# Side-chain changes in an antibody Fv against the Spo0A C-terminal domain

The residue that stands out at this site is a glutamate on the target's last helix, which the starting antibody hydrogen-bonds from its CDR-H3 loop. Beside it lie a hydrophobic patch between helices and a loop with exposed backbone. The target is a sporulation initiation factor Spo0A C-terminal domain-containing protein from Bacillota.

Target sequence: MRQMVEKELLLLGAPTGRLGYAQMACAIELILSESQILSTTRVLYPKVAKICGTKPARIERNVREEIRAIWDYGNQARLDTMFYNRDKYPPGNKEFLYTVAKHLEQALSV

Starting Fv: VH: QITLKESGPTLVKPTQTLTLTCTFSGFSLATGYIRVSWIRQPPGKALEWLALIDTSDSEENNPSLKSRLTVTKDTSKNQVVLTMTNMDPVDTATYYCARTSFLGFFLYWGQGTLVTVSS VL: DIQMTQSPSSLSTSVGDRVTITCRASQGIDNYLAWYQQKPGKAPKLLIYEASTLQSGVASRFSGSGSGTDFTFTISSLQPEDVATYFCQQSLELPYTFGQGTKLEIK

In silico complex, binder last:
């Protein structure tokens, strides 16, 4: 289950040596598996933090930095298939995580 | 390709318990990230969401139906089962199972099965 | 529960005409709205999610707009195969709720 999320993050060019990689993979897996996750700060980050043994604020920061690394140095062509009219600056955490989750959800339909 | 198919009785007497089964083809429920809802449509009326079961086997039910509903998942049979107690003629409807997006939209639907509740 | 109200309840128009259907939520739902097409005897088919995002494989003549409480579904040029009932659905909170439907016919 986690392997599909991690495969997508690798295809996007996510650096695997940062804490944010595993934390982002965990976050996307929770979005896909649990009902009614509508708030990133209130519900998602505390759950990821509990699993990873850290604080929600650290999850938020580590995920944001992972997204920045993907945005700046990752697979630009693949990012263009998921984010229309891409800005120089990365989207917010929720937008990025939910966009990747939507992509994975649609891929499962085949 | 992924398909869903509802099966179960088409005629039920008042007060009986309805059991409907949703069978998946072309996909394994054991592989993860699949949420399944049951939705019904009385003849000529609006769709009504009944319940869902998520990938962690957590169940959410429409509170208007109180505790009449149970949804279970059998990954070995690739099935999701709806149980609805104390059936009444007002429960006559076409019952659908549907793959539910994490955003709450219904991506793919079974063909539906008409369940008639009458004496 | 969030109530969804569609307008009109039925509509009869000609091939090639622009069709507009509206949906109103009883409270704000941001963009958590989907539109479905249901042909007689068939299950609903998802056309649009997140108010304006076209589902893969859906014809580009279908579109949606709106946010908050007021939403619009449009068929830019009606085709014969578009005869169906159309529903909106909110997905912001449980229980998920649907509009009562708009039956679309050709004159």
């Amino acid at each position: 289950m986690r392997q599909m999320v991690e495969k997508e993050l690798l295809l996007l060019g996510a650096p695997t040596g940062r804490l944010g990689y595993a934390q982002m993979a965990c976050a996307i897996e929770l979005i896909l598996s649990e009902s009614q996750i509508l708030s990133t700060t209130r519900v998602l980050y505390p759950k990821v933090a509990k699993i990873c043994g850290t604080k929600p604020a650290r999850i938020e920061r580590n995920v944001r930095e992972e997204i920045r690394a993907i945005w700046d140095y990752g697979n630009q062509a693949r990012l263009d298939t998921m984010f229309y009219n891409r800005d120089k600056y990365p989207p917010g955490n929720k937008e990025f995580l939910y966009t990747v989750a939507k992509h994975l959800e649609q891929a499962l339909s085949v | 390709q992924i398909t869903l198919k509802e099966s179960g009785p088409t005629l039920v007497k008042p007060t009986q318990t309805l059991t409907l089964t949703c069978t998946f083809s072309g996909f394994s429920l054991a592989t993860g990230y699949i949420r399944v809802s049951w939705i019904r449509q009385p003849p000529g009326k609006a769709l009504e969401w009944l319940a869902l079961i998520d990938t962690s086997d957590s169940e959410e039910n429409n509170p208007s139906l109180k505790s009449r509903l149970t949804v279970t998942k059998d990954t070995s049979k690739n099935q999701v089962v709806l149980t609805m107690t104390n059936m009444d003629p007002v429960d006559t409807a076409t019952y659908y199972c549907a793959r539910t997006s994490f955003l709450g939209f219904f991506l793919y639907w079974g063909q539906g099965t008409l369940v008639t509740v009458s004496s | 529960d969030i109530q969804m109200t569609q307008s009109p309840s039925s509509l009869s128009t000609s091939v090639g005409d622009r069709v507009t259907i509206t949906c109103r939520a009883s409270q704000g739902i941001d963009n958590y709205l989907a539109w479905y097409q249901q042909k007689p005897g068939k299950a609903p088919k998802l056309l649009i999610y997140e108010a304006s995002t076209l589902q893969s494989g859906v014809a580009s003549r279908f579109s949606g707009s709106g946010s908050g409480t007021d939403f619009t579904f449009t068929i830019s040029s009606l085709q014969p195969e578009d005869v169906a009932t159309y529903f909106c659905q909110q997905s912001l909170e449980l229980p998920y709720t649907f509009g009562q439907g708009t039956k679309l016919e050709i004159k």

All structures and binding effects here are computed, not measured. Numbering is sequential along each chain and follows no antibody scheme.

The glutamate is target E105. Heavy-chain R99, S101 and F102 bond to it, while the light chain reaches target Q36, L38 and K102. Each mutant is built on and compared with the current lead, the best design so far.

## Heavy-chain T55A

Carrying T55A, the binder is predicted to attach more firmly. In CDR-H2, threonine hydrogen-bonds to the backbone of target S33. Alanine stays against S33 and bonds backbone to backbone, as heavy-chain S56 now does too. Heavy-chain R35 and D54 gain contact with target S35, although light-chain L94 leaves target Q36. The smaller side chain may let the loop settle closer. This mutant becomes the current lead.

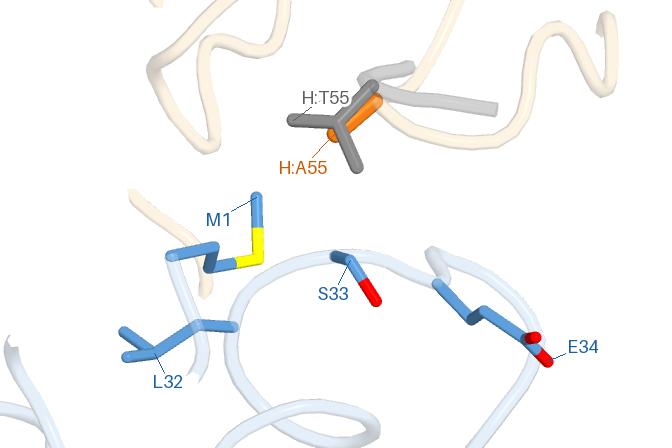
Heavy-chain T55A, with the old side chain in gray, the new one in orange and target M1, L32, S33 and E34 in blue. Here and below, any dashes link polar atoms that lie close in one sampled model; the text follows the consensus of the predictions, so the two can differ.

## Heavy-chain Y108F

Y108F has essentially no effect on predicted binding. This CDR-H3 ring still rests on target S109, but without the hydroxyl it loses its hydrogen bond there. That bond apparently adds little, and the current lead keeps tyrosine.

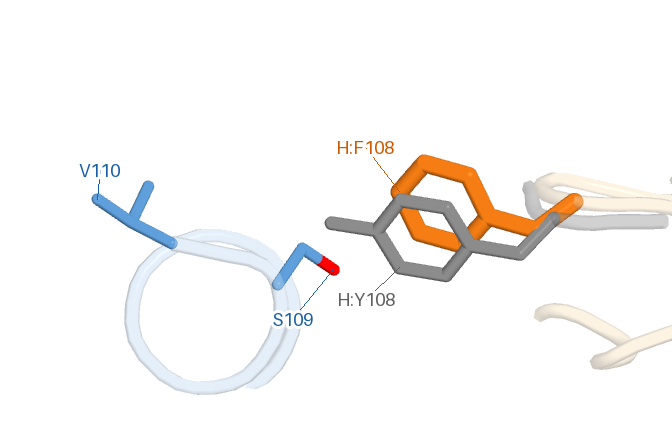
Heavy-chain Y108F beside target S109 and V110.

## Heavy-chain S56T

Per the model, S56T probably does not alter affinity. The CDR-H2 serine's backbone bond to target S33 gives way to simple contact between threonine and S33. The trade looks roughly even and is not carried forward.

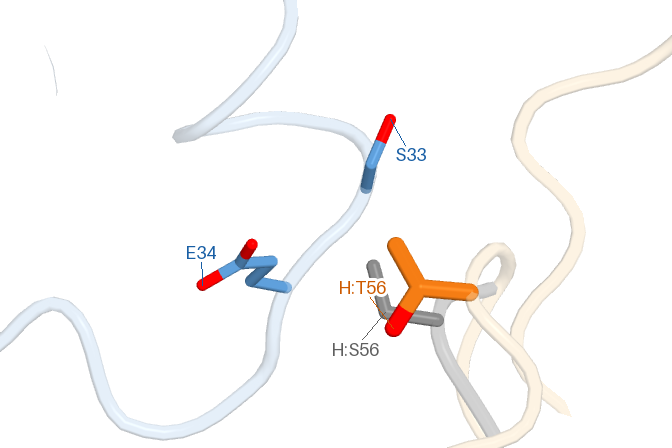
Heavy-chain S56T with target S33 and E34.

## Heavy-chain T31I

The expected effect of T31I is that binding gets neither stronger nor weaker. Both side chains only graze target M1 from CDR-H1, so the extra hydrophobic surface presumably has nothing to cover. Threonine stays.

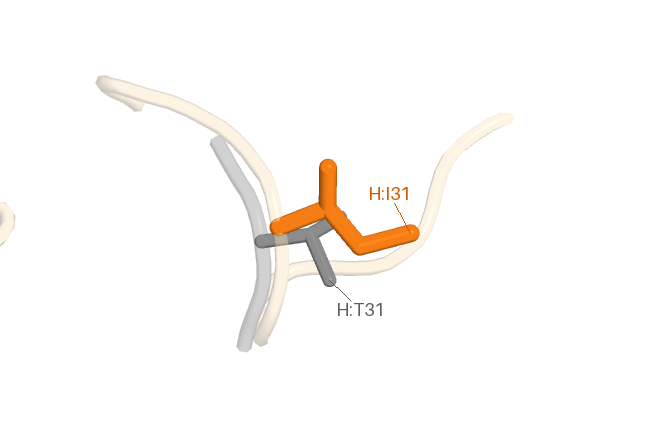
Heavy-chain T31I, with no target residue close enough to draw.

## Heavy-chain A55S

A55S may, by prediction, make the binder less potent at binding than the current lead. Serine keeps alanine's contacts with target S33, but heavy-chain S56 loses its backbone bond to that residue and heavy-chain E60 no longer leans on target Q36. The neutral Y108F mutant shows the same losses, so they don't fully explain the drop. Alanine stays.

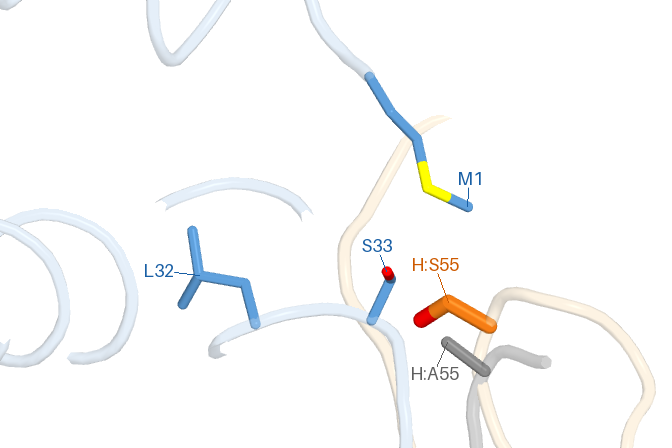
Heavy-chain A55S near target M1, L32 and S33.

## Heavy-chain Y33L

With Y33L, the binder is expected to attach about as firmly as before. The CDR-H1 tyrosine covers target M1, M4, L32 and L108, and leucine keeps all but L32. Other contacts shift both ways, including a gained bond from heavy-chain R99 to the backbone of target E105. An aliphatic group seems adequate on this nonpolar patch, but the change is not kept.

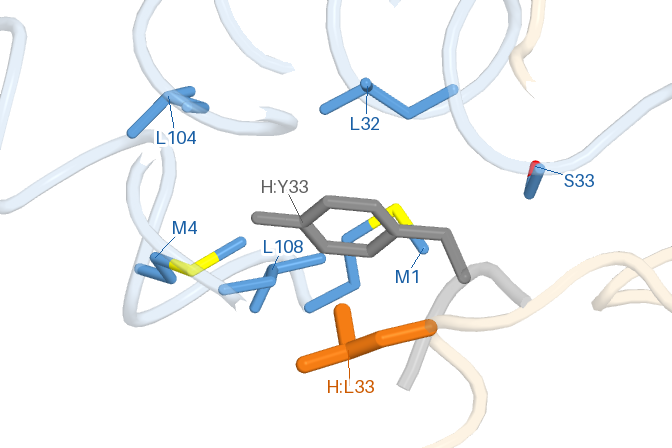
Heavy-chain Y33L among target M1, M4, L32 and L108.

## Heavy-chain R35H

R35H improves predicted binding. From CDR-H1, arginine bonds to the backbone of target I31 and E34 and touches S35. Histidine instead bonds to the backbone of target L32 and lies against S33. Heavy-chain S56 adds a bond to the target S33 backbone, while heavy-chain E60 lets go of target Q36. A compact ring may suit this helix end better than a long, charged chain. This is the new current lead.

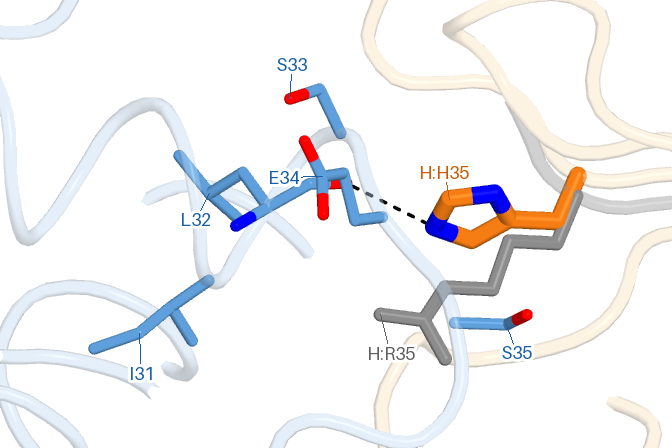
Heavy-chain R35H alongside target I31 through S35.

## Heavy-chain Y33R and R99K

Per the model, Y33R with R99K probably lowers affinity. In the current lead, heavy-chain Y33 spreads across target M1, M4, V5, E29, L32, S33 and L108 and bonds to the N-terminal backbone. Arginine retains only contact with M1. In CDR-H3, lysine keeps R99's bond to target S109 but misses the E105 backbone. Charge on a largely nonpolar patch is a plausible cause, though neither change is tested alone. Both are dropped.

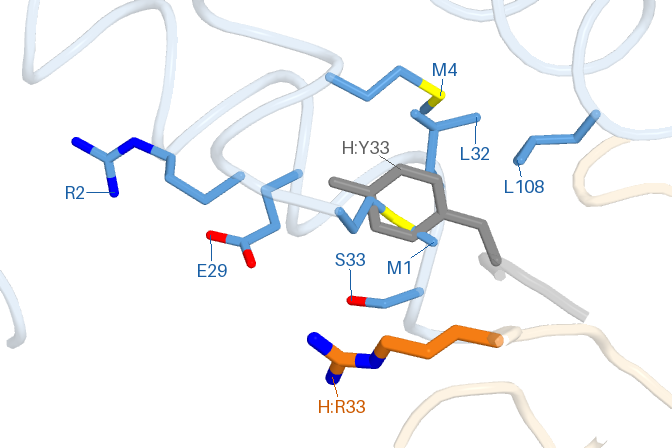
Heavy-chain Y33R with target residues including M1, M4, E29, L32 and L108.

## Heavy-chain D54S

The likely effect of D54S is that modelled binding stays about level. The CDR-H2 aspartate bonds to the backbone of target S35, whereas serine only brushes S33 and S35. That bond seems dispensable, perhaps because water can replace it. Aspartate remains.

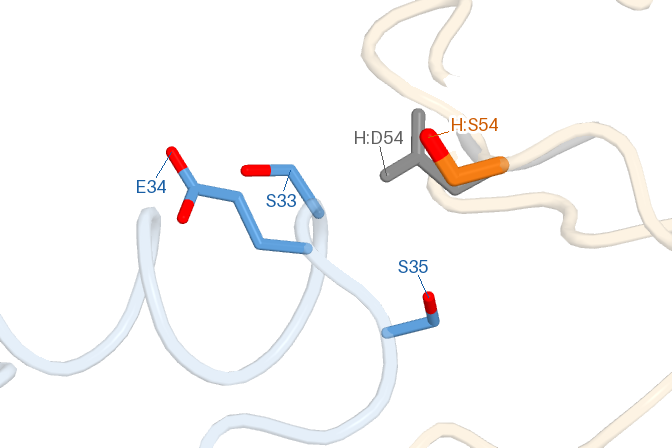
Heavy-chain D54S next to target S33, E34 and S35.

## Heavy-chain A55I

In the prediction, A55I may leave the Fv a less potent binder than the current lead. Isoleucine reaches target M1 and still touches S33, but heavy-chain positions 55 and 56 both lose their backbone-to-backbone bonds with S33. Heavy-chain Y33 also comes away from target E29 and S33. The branched side chain probably props the loop off the surface, and it is not kept.

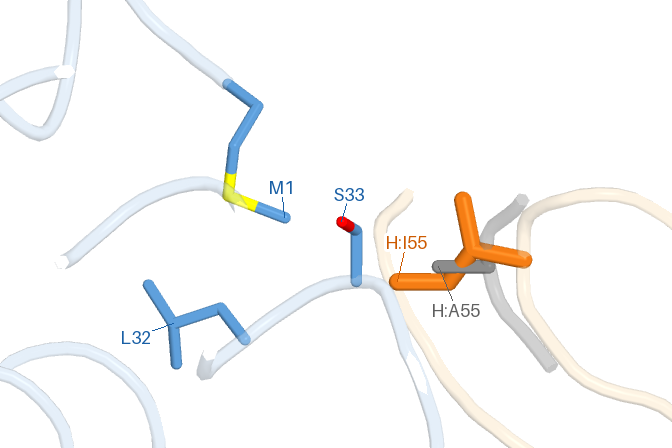
Heavy-chain A55I with target M1, L32 and S33.

## Heavy-chain R99H and L103V

Carrying R99H and L103V, the binder is predicted to attach far less firmly. Histidine gives up arginine's bonds to target E105 and S109, and valine gives up leucine's contact with target Y98 and K102. Neither CDR-H3 replacement holds a lasting contact, presumably for lack of reach. Their shares of the loss can't be separated, and both are discarded.

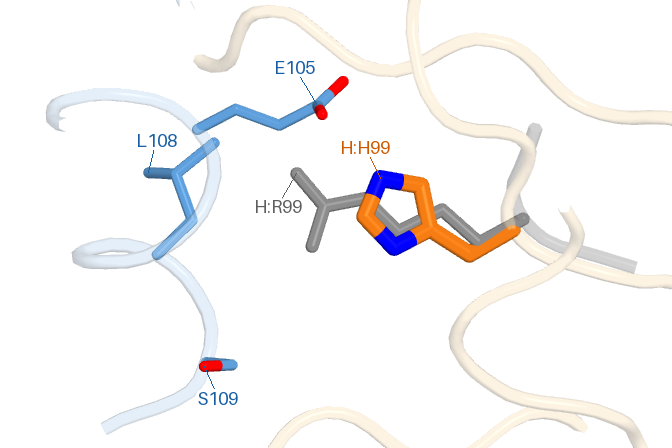
Heavy-chain R99H near target E105, L108 and S109.

## Heavy-chain R99Q and F102V

R99Q with F102V greatly weakens computed binding. Glutamine merely skims target E105, without arginine's bonds to E105 and S109. Valine stays in the phenylalanine's site and keeps the backbone bond to E105, but it loses target Y98 while picking up L38. This mutant alone can't show whether lost bonding or lost bulk costs more. The current lead stands.

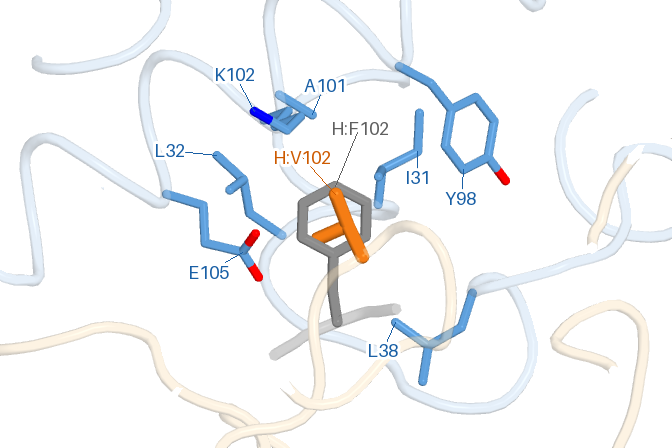
Heavy-chain F102V amid target I31, L32, L38, Y98, A101, K102 and E105.

## Light-chain Q55N

According to the model, Q55N probably leaves affinity unchanged. The CDR-L2 glutamine hardly reaches target Q106, and the shorter asparagine makes no stable contact. There seems to be little to lose here, and glutamine stays.

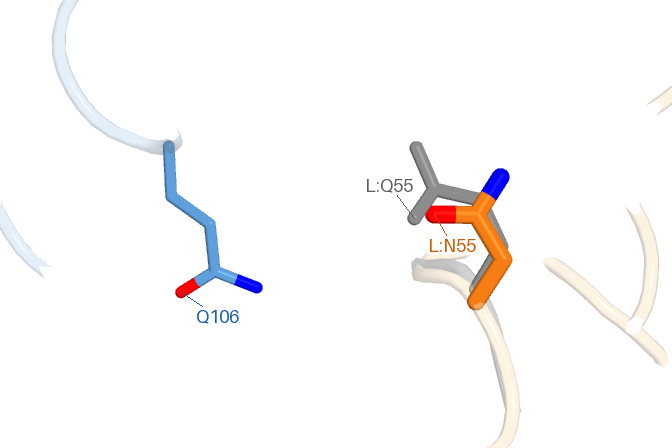
Light-chain Q55N and target Q106.

## Light-chain L92F

The expected result of L92F is neither stronger nor weaker binding. Leucine in CDR-L3 sits at the fringe of target Q36 and L38, and phenylalanine only grazes L38. The ring finds no new surface to cover and is not carried forward.

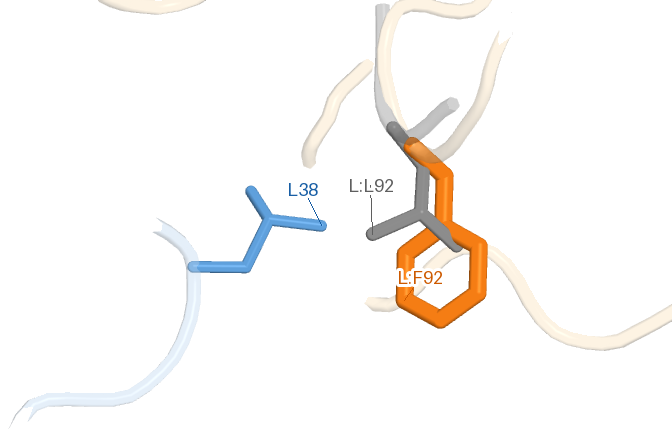
Light-chain L92F beside target L38.

## Heavy-chain F102V

F102V alone may, as modelled, make the Fv a far less potent binder than the current lead. Phenylalanine spans target I31 and L32 on one helix and Y98, A101, K102 and E105 on another. Valine keeps I31, L32 and E105, including the backbone bond, but loses the rest. The ring's bulk seems necessary to bridge the helices, and its loss could be enough to explain the earlier result with R99Q. Phenylalanine stays.

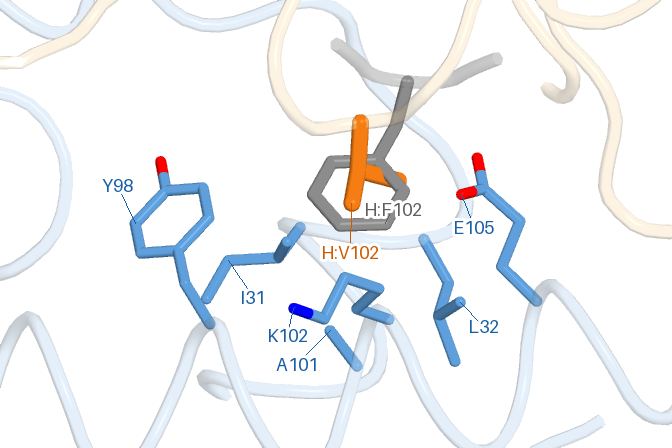
Heavy-chain F102V with target I31, L32, Y98, A101, K102 and E105.

## Heavy-chain T100V and S101R

With T100V and S101R, the binder is expected to attach much less firmly. Valine loses threonine's marginal contact with target E105, and arginine turns serine's hydrogen bond to E105 into a salt bridge. However, heavy-chain F102 leaves target L32, heavy-chain Y33 leaves target S33, and heavy-chain F27 leaves target L108. Making room for arginine may disturb the surrounding fit, though valine could also distort CDR-H3. Neither is kept.

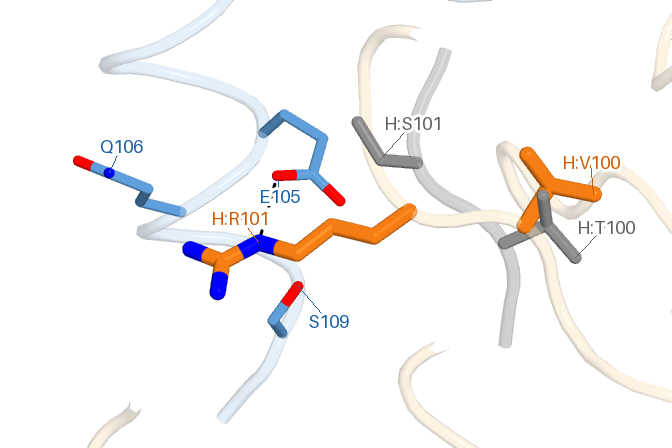
Heavy-chain T100V and S101R near target E105, Q106 and S109.

## Light-chain L94F and Y96R

L94F with Y96R improves predicted binding. Both CDR-L3 positions keep their roles at target Q36, with phenylalanine lying against it and arginine hydrogen-bonding to it. New bonds run from the light-chain L92 backbone to target Q36, from heavy-chain Y33 to target E29, and from heavy-chain Y108 to target S109. The pair may seat the whole Fv better, but neither change can be credited alone. Both are carried forward.

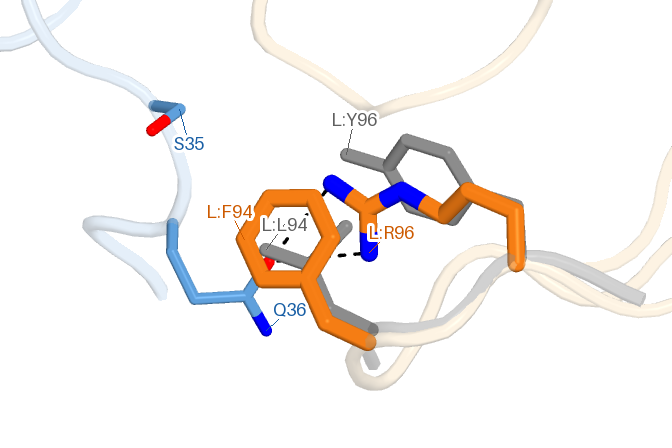
Light-chain L94F and Y96R with target S35 and Q36.

## What this target wants from a binder

The best design overall combines heavy-chain T55A and R35H with light-chain L94F and Y96R. It is predicted to bind far better than the start, and its interface is modelled with confidence.

Final Fv: VH: QITLKESGPTLVKPTQTLTLTCTFSGFSLATGYIHVSWIRQPPGKALEWLALIDASDSEENNPSLKSRLTVTKDTSKNQVVLTMTNMDPVDTATYYCARTSFLGFFLYWGQGTLVTVSS VL: DIQMTQSPSSLSTSVGDRVTITCRASQGIDNYLAWYQQKPGKAPKLLIYEASTLQSGVASRFSGSGSGTDFTFTISSLQPEDVATYFCQQSLEFPRTFGQGTKLEIK

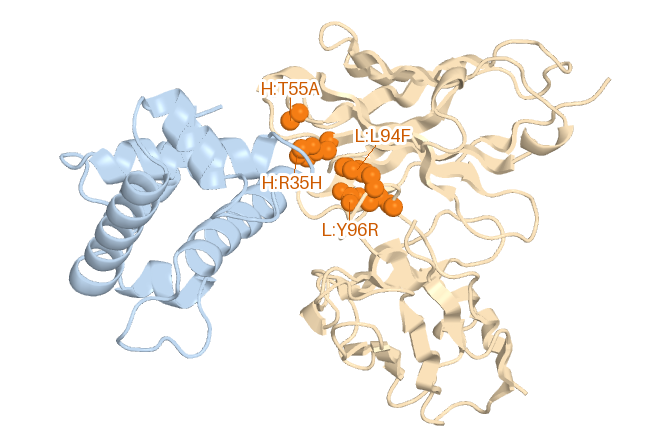
The final complex, with the target in pale blue, the binder in pale orange and side chains that differ from the start as orange spheres.

The predictions most clearly favor a large aromatic at heavy-chain 102, bridging the helices that bear target L32 and Y98. Around it they favor keeping heavy-chain R99 and S101 bonded to target E105, and heavy-chain L103 against target Y98 and K102, although that evidence comes only from paired changes.

Near target S33, the preference is for compact residues that engage the backbone: histidine at heavy-chain 35 and alanine at heavy-chain 55, where serine, threonine and isoleucine all fare worse. The patch around target M1 and M4 accepts tyrosine or leucine at heavy-chain 33, and target Q36 is best served by light-chain F94 and R96 together. The changes tried at heavy-chain 31, 54, 56 and 108 and light-chain 55 and 92 make little difference.

The predictions argue against shortening the CDR-H3 side chains that reach the target, or enlarging heavy-chain 55. More tentatively, they also disfavor arginine at heavy-chain 33 or 101, even where it offers a salt bridge.